# Mutating a minibinder against TonB

The target was the energy transducer TonB from Gemmatimonas sp.: MPDERPQMLNDDLPFRYPVAMYQRKVQGNVILRLFVDADGRVVPDSIRIAEPSGHAALDSAALAGASQLRFRPARLRGTPMAVVLRYPVHFRHPQGAPLPADSL

The starting design was an 88-residue minibinder: SLGEKILKYISEKAEEILEEAEEEDKEDVREAKRVAMKTAKLAIKLGDEAFAIIAAILVYEMAESPPEDYKILVKLAKENLERLKAAQ

The predicted pose of the binder on its target:
């Protein structure tokens, strides 16, 4: 276990809610598996869906934004290290019903 | 020691993965195993559990990943190993 977990640095999340899904108030969670290097960058060829949302458009939106994430890297004894990170992407509509992740 | 426990686990887990792997994937599995074993042995030699942690992470991700990801896993593990060595 690293001493410090990666911390996301982006001012705004790089995930675009697909317009058709937003209009239909379709919500979901996509769990991505990302390889985050010791510089805090996502390795582009390593982006995977670990748990799909059940909606292909939401899954595609999560994949499209993932390479724009930036992190303060994980550390082990102060040394930056590369890790595999499971990163949740939440698509929430203001008028949608709560999802299980919201209630936890 | 933690390094000894991880070394045994690597041996068992990598063999399971090799038995199920397609033939064209087996060299990547063997390379990942070699890197994990070497790192765990280094942890034992130096008495430094941080190297055992790197080895444990590698074998854990091997079990969670298809073999097509193993070249990336090995690359990252080697980089982590070198960074930790340089910090000693």

The site centred on Phe35, on a target strand, with Arg33 and Arg48 nearby. Binder helix 4 laid Ile72, Leu73 and Leu76 against the ring, while its Asp69 paired with those arginines and its Arg83 with target Asp39. Helix 3 reached the target's N-terminus and a loop carrying the target's own Leu76 and Arg77.

All structures and binding effects here were computed, and none is an experimental finding. Each step mutated the template, the best design so far, and its mutations were carried forward only if it became the new template.

## Step 1: Glu22Asp, Asp48Met, Lys75Ser

The binder was modified through Glu22Asp, Asp48Met and Lys75Ser, and its predicted affinity held about steady. Binder residue 48 exchanged a salt bridge with target Arg77 for packing against it, while positions 22 and 75 made no lasting contact. Binder Phe51 gained packing as Ile53 lost it, so the changes may have cancelled. The template stayed.

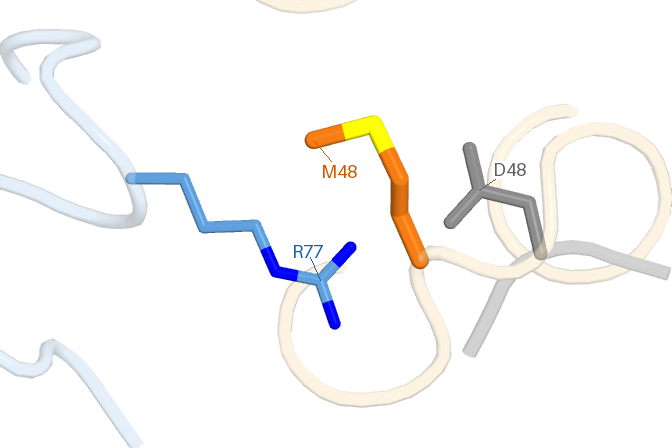
Asp48Met beside target Arg77, with the old side chain gray, the new one orange and target residues blue. Dashes in these pictures mark polar contacts in a single prediction; the text follows the consensus of the predictions, so the two can differ.

## Step 2: Ala63Gly, Glu82Lys

Ala63Gly with Glu82Lys was predicted to be affinity-enhancing. Neither position held a steady contact with the target, before or after. Elsewhere, binder Phe51 settled against target Leu76 and Met81, and binder Ile54 against target Met1, while binder Ile53 left target Leu76. Any benefit was presumably indirect and could not be assigned to either mutation. Both entered the template.

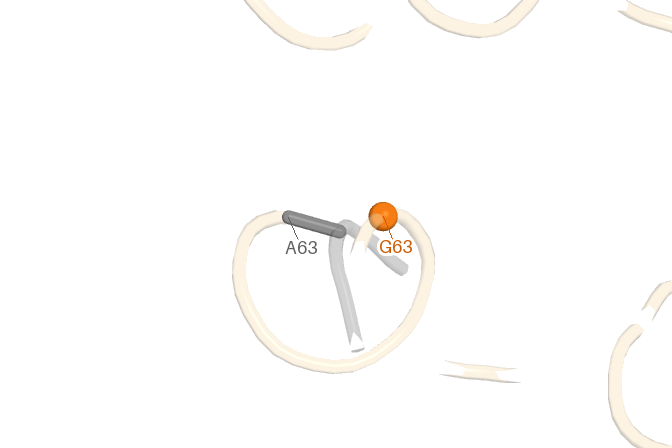
Ala63Gly, with the old binder laid onto the new pose and no target residue near enough to draw.

## Step 3: Lys38Glu, Phe51Tyr, Asn80Leu

For the Lys38Glu, Phe51Tyr and Asn80Leu variant, the modelled interface bound better. The binder's ring at 51 moved from target Leu76 and Met81 to Thr79. Leu80 gave up the asparagine's contacts, including a hydrogen bond to the backbone of target Ala82, and binder position 38 remained out of contact.

The pose shifted: binder Glu49 replaced Asp48 as the partner of target Arg77, and binder Ile53 and Ile54 came against target Leu76. This reseating may have outweighed the losses, though no single mutation could be credited. All three were carried forward.

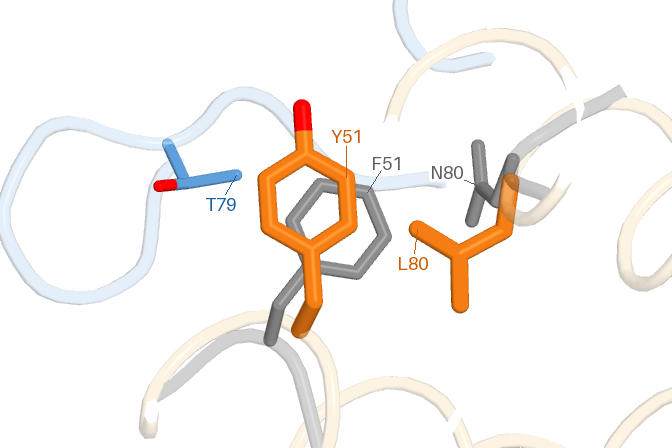
Phe51Tyr and Asn80Leu with target Thr79, the old binder laid onto the new pose.

## Step 4: Pro66Ile, Ile72Leu

According to the prediction, the Pro66Ile and Ile72Leu variant bound far worse than the template. Binder Pro66 had only grazed target Arg33, whereas Ile72 had nestled against target Phe35, Asp45 and Ser46. The variant could not be placed reliably, so either an altered loop or leucine's different branching might have been responsible.

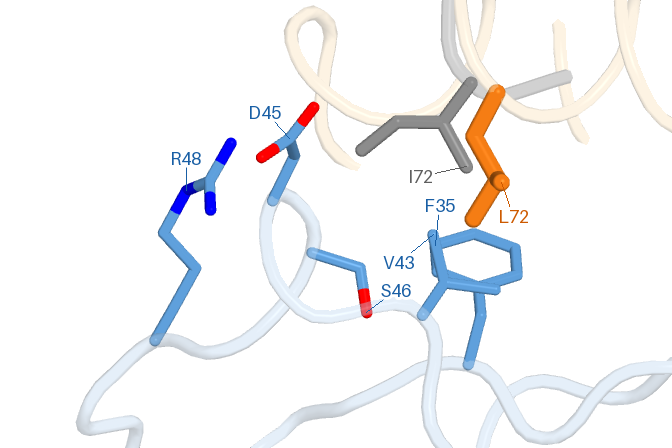
Ile72Leu laid onto the earlier pose, among target Phe35, Asp45 and Ser46.

## Step 5: Ala14Ser, Ala50Pro

Ala14Ser with Ala50Pro was, by prediction, a probable wash. Binder position 14 stayed clear of the target. Ala50 had brushed target Leu76 and Thr79, and the proline leaned on target Arg77. Proline is often tolerated at the start of a helix, which may explain the lack of cost. Neither mutation was kept.

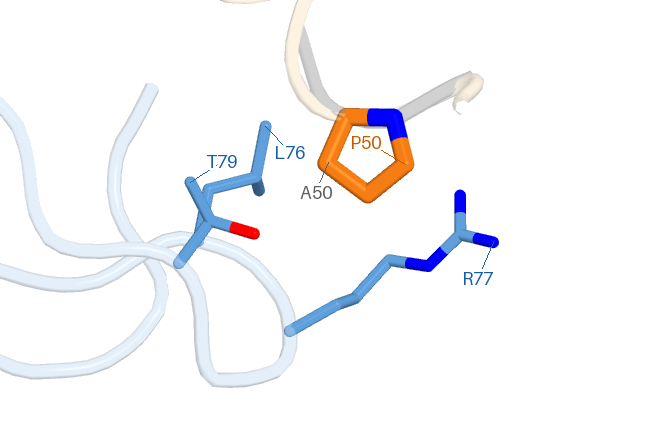
Ala50Pro near target Leu76, Arg77 and Thr79.

## Step 6: Ala50Ile, Ile54Tyr, Asp69Ile

With Ala50Ile, Ile54Tyr and Asp69Ile, the binder's computed affinity fell sharply. No trustworthy pose emerged. Isoleucine at 69 could not reproduce the salt bridges to target Arg33 and Arg48, and tyrosine may have been too large where Ile54 had fitted against target Leu76, Thr79 and Met81. The lightly engaged binder position 50 seemed a less likely cause.

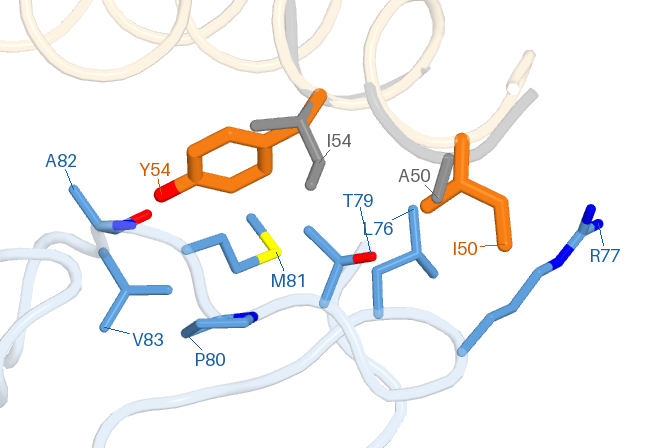
Ile54Tyr and Ala50Ile laid onto the earlier pose, by target Leu76, Arg77, Thr79 and Met81.

## Step 7: Asp69Gln, Arg83Phe

The prediction marked Asp69Gln with Arg83Phe as strongly affinity-reducing. The template had paired Asp69 with target Arg33 and Arg48, and Arg83 with target Asp39. Removing these complementary charges along helix 4 plausibly cost the binder its register, but the new pose was too uncertain to read.

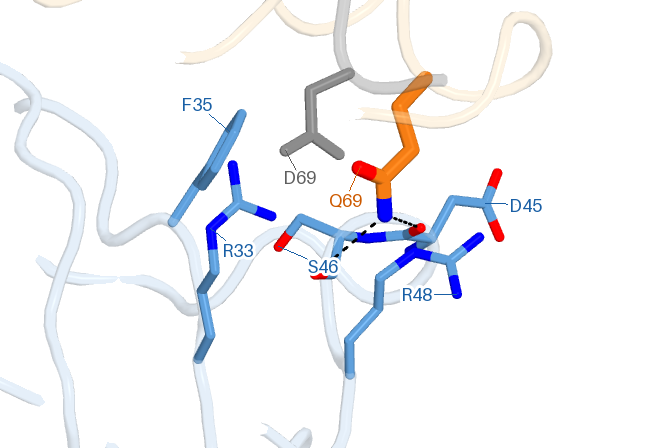
Asp69Gln with target Arg33, Phe35 and Arg48.

## Step 8: Asp69Leu, Arg83Trp

For the Asp69Leu and Arg83Trp variant, predicted binding was far worse. Again the complex had no dependable arrangement. Hydrophobic side chains now stood where the binder had met charged target groups, and their bulk apparently could not substitute for salt bridges. The contributions of the two positions remained entangled.

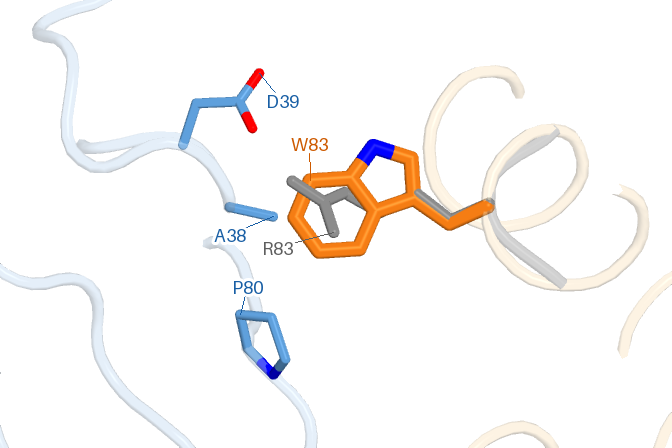
Arg83Trp laid onto the earlier pose, near target Ala38, Asp39 and Pro80.

## Step 9: Glu61Trp, Glu68Val, Leu73Phe

The Glu61Trp, Glu68Val and Leu73Phe variant was predicted to bind far worse than the template. The new side chains still lay against target Val84, Arg48 and Phe35, respectively, but Val68 could not keep the salt bridge to Arg48. Binder Ser65 and Asp69 also lost their polar links to target Arg33, and Asp69 came off target Phe35. The larger rings may have disturbed this network just as one of its acids was removed.

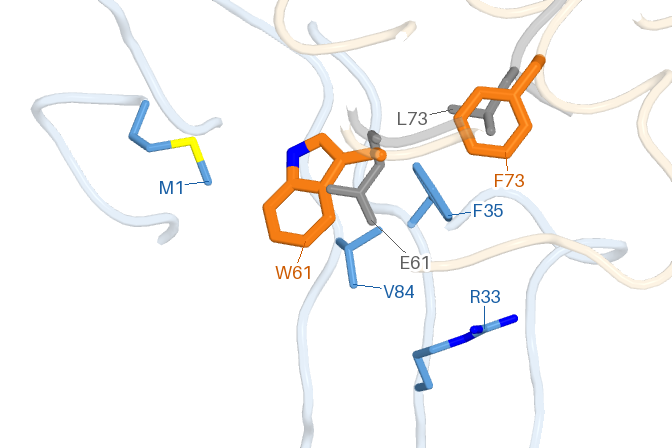
Glu61Trp and Leu73Phe with target Met1, Arg33, Phe35 and Val84.

## Step 10: Glu49Ile, Asp69His

Glu49Ile with Asp69His was computed to be a probable impairment. Binder Ile49 merely skimmed target Arg77, where the glutamate had formed a salt bridge. His69 hydrogen-bonded to target Arg33 and rested on Phe35 and Arg48, but the aspartate's charge pairing was gone. Those surviving contacts might explain why the loss was milder than in the other Asp69 variants, although the accompanying mutations differed.

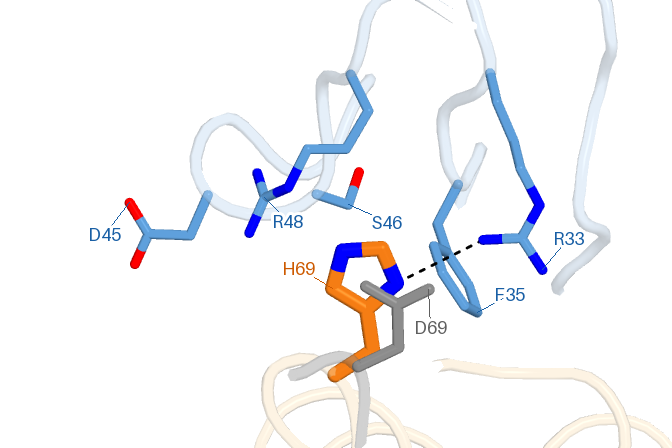
Asp69His with target Arg33, Phe35 and Arg48.

## Step 11: Ile53Leu, Glu61Asp, Leu76Val

The binder was changed through Ile53Leu, Glu61Asp and Leu76Val, and its expected affinity dropped steeply. Leu53 still met target Leu76, but the shorter Asp61 no longer reached target Val84. Binder Val76 retained target Ala82 while losing Phe35 and Asp37. Lost reach at either shortened side chain was a reasonable explanation.

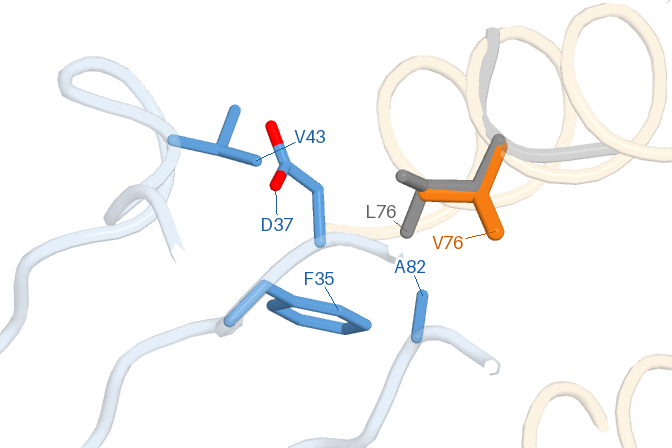
Binder Leu76Val opposite target Phe35, Asp37, Val43 and Ala82.

## Step 12: Ala50Met, Glu79Lys, Arg83Gln

Ala50Met, Glu79Lys and Arg83Gln together were modelled as affinity-reducing. Binder Lys79 replaced a like-charge approach to target Asp37 with salt bridges to Asp37 and Asp39, and Met50 packed against target Leu76 and Arg77. However, Gln83 lost the bridge to target Asp39, and binder Ile54 left target Leu76. With such attractive gains on offer, the contacts did not clearly explain the decline.

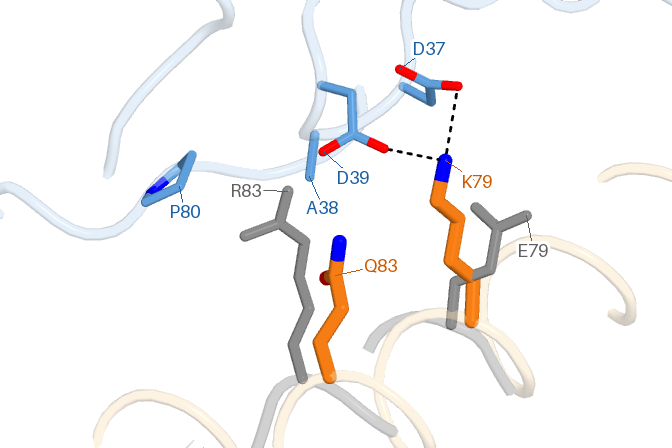
Arg83Gln and Glu79Lys near target Asp37, Ala38, Asp39 and Pro80.

## Step 13: Pro66Asp, Leu76Tyr

For the Pro66Asp and Leu76Tyr variant, the computed interface bound far worse. Binder Tyr76 kept the leucine's partners and added target Val43, yet Arg83 lifted off target Ala38. Asp66 lost the proline's glancing contact with target Arg33. The ring may have wedged helix 4 outward, or the binder loop may have needed proline's rigidity.

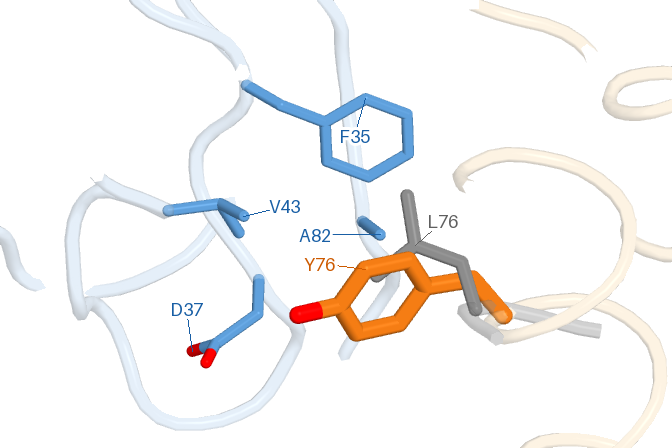
Binder Leu76Tyr opposite target Phe35, Asp37, Val43 and Ala82.

## Step 14: Tyr60Leu, Ile72Asn

According to the prediction, Tyr60Leu with Ile72Asn left binding far weaker than the template's. Binder Leu60 lost the tyrosine's contact with target Met1. Asn72 lost target Phe35 and only hovered by Val43, Asp45 and Ser46. A polar amide probably suited the aromatic surface poorly, though the loss at 60 could also have mattered.

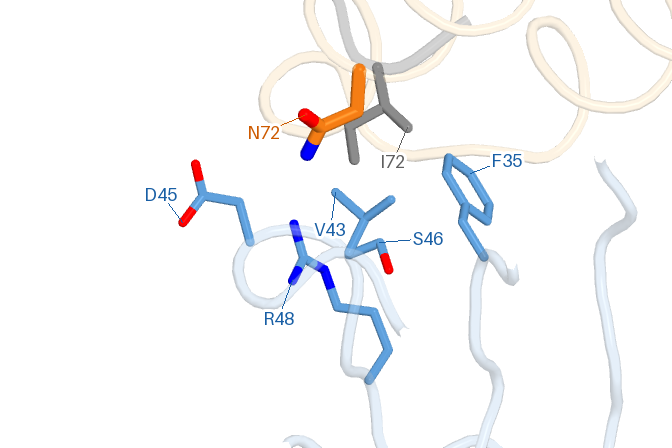
Ile72Asn among target Phe35, Val43, Asp45 and Ser46.

## Step 15: Tyr51Leu, Ile72Trp, Arg83Met

Tyr51Leu, Ile72Trp and Arg83Met amounted to a large predicted impairment. The binder could not be positioned with confidence. Tryptophan may have overfilled the space that Ile72 had occupied by target Phe35, but Tyr51's contact with target Thr79 and Arg83's bridge to target Asp39 were also at stake.

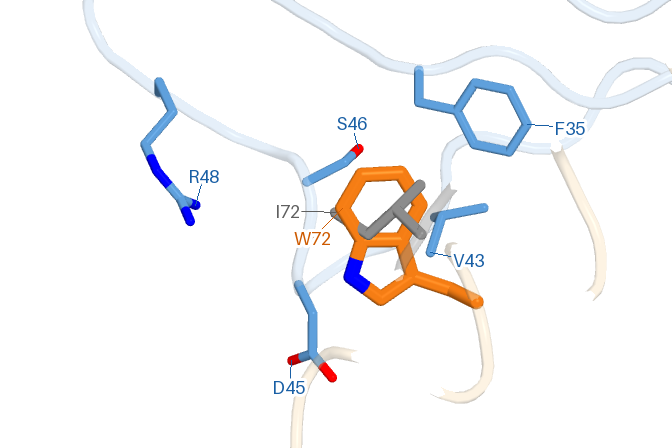
Ile72Trp with target Phe35, Val43, Asp45 and Ser46.

## Step 16: Glu49Leu, Ile72Leu

When the binder took Glu49Leu and Ile72Leu, its predicted affinity fell a long way. Leu49 forfeited the salt bridge to target Arg77, and Leu72 kept target Phe35 but lost Asp45 and Ser46. Binder Asp69 and Leu76 also shed some packing. Together with step 4, this suggested that isoleucine's shape mattered beyond its hydrophobicity, although Ile72Leu was never tested alone.

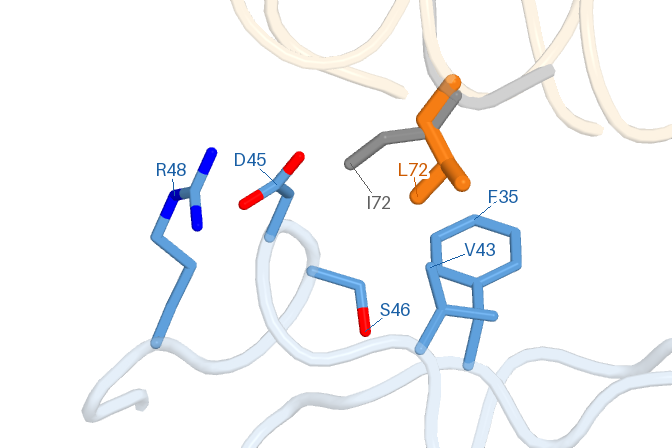
Ile72Leu with target Phe35, Asp45 and Ser46.

## Step 17: Ala50Ile, Arg83Gln

Ala50Ile with Arg83Gln was predicted to be roughly affinity-neutral. Binder Ile50 made fuller contact with target Leu76, Arg77 and Thr79, while Ile54 slipped off that leucine. Gln83 traded the bridge to target Asp39 for a hydrogen bond to the backbone of target Pro80. Arg83 thus appeared replaceable in this setting, which cautioned against blaming it alone for earlier losses. The template was retained.

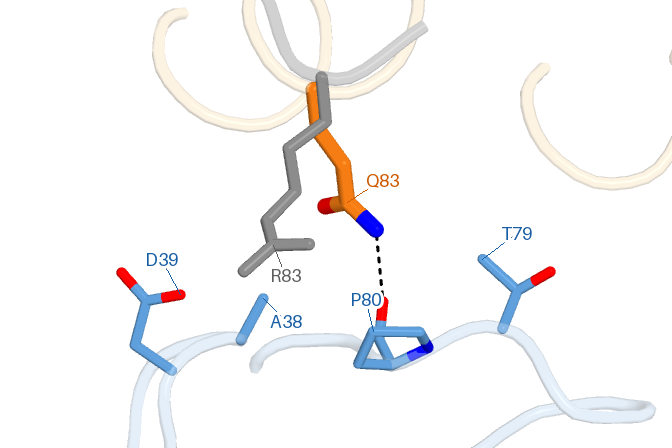
Arg83Gln near target Ala38, Asp39, Thr79 and Pro80.

## The final design

The best design was the template from step 3, carrying Lys38Glu, Phe51Tyr, Ala63Gly, Asn80Leu and Glu82Lys. It was predicted to bind far better than the start, with a confidently modelled interface. Of the mutated residues only Tyr51 steadily touched the target, so much of the gain may have come from how the binder sat.

Its sequence was: SLGEKILKYISEKAEEILEEAEEEDKEDVREAKRVAMETAKLAIKLGDEAYAIIAAILVYEMGESPPEDYKILVKLAKELLKRLKAAQ

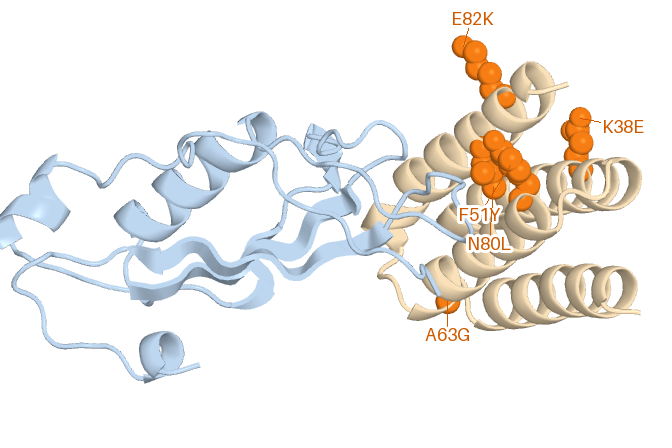
The final complex, with the target pale blue, the binder pale orange and side chains that differ from the start as orange spheres.

## What this target wants from a binder

The predictions favored closely fitted aliphatic side chains around target Phe35: isoleucine at binder position 72 and leucines at 73 and 76. Beside them they favored acids, Glu68 facing target Arg48 and Asp69 facing target Arg33 and Arg48, with binder Ser65 hydrogen-bonding to Arg33.

On helix 3, the favored arrangement set Glu49 against target Arg77 and spread Tyr51, Ile53, Ile54, Ile57 and Tyr60 over target Leu76, Thr79, Met81 and Met1, with binder Glu61 long enough to reach target Val84. Binder position 50 tolerated proline or isoleucine, and position 83 was served by arginine or, alongside Ile50, glutamine.

Because mutations always came in groups, these assignments remained inferences. The predictions argued most consistently against removing the charge at binder position 69 or changing the size, branching or polarity at 72 and 76, even where the substitution looked conservative or added a contact.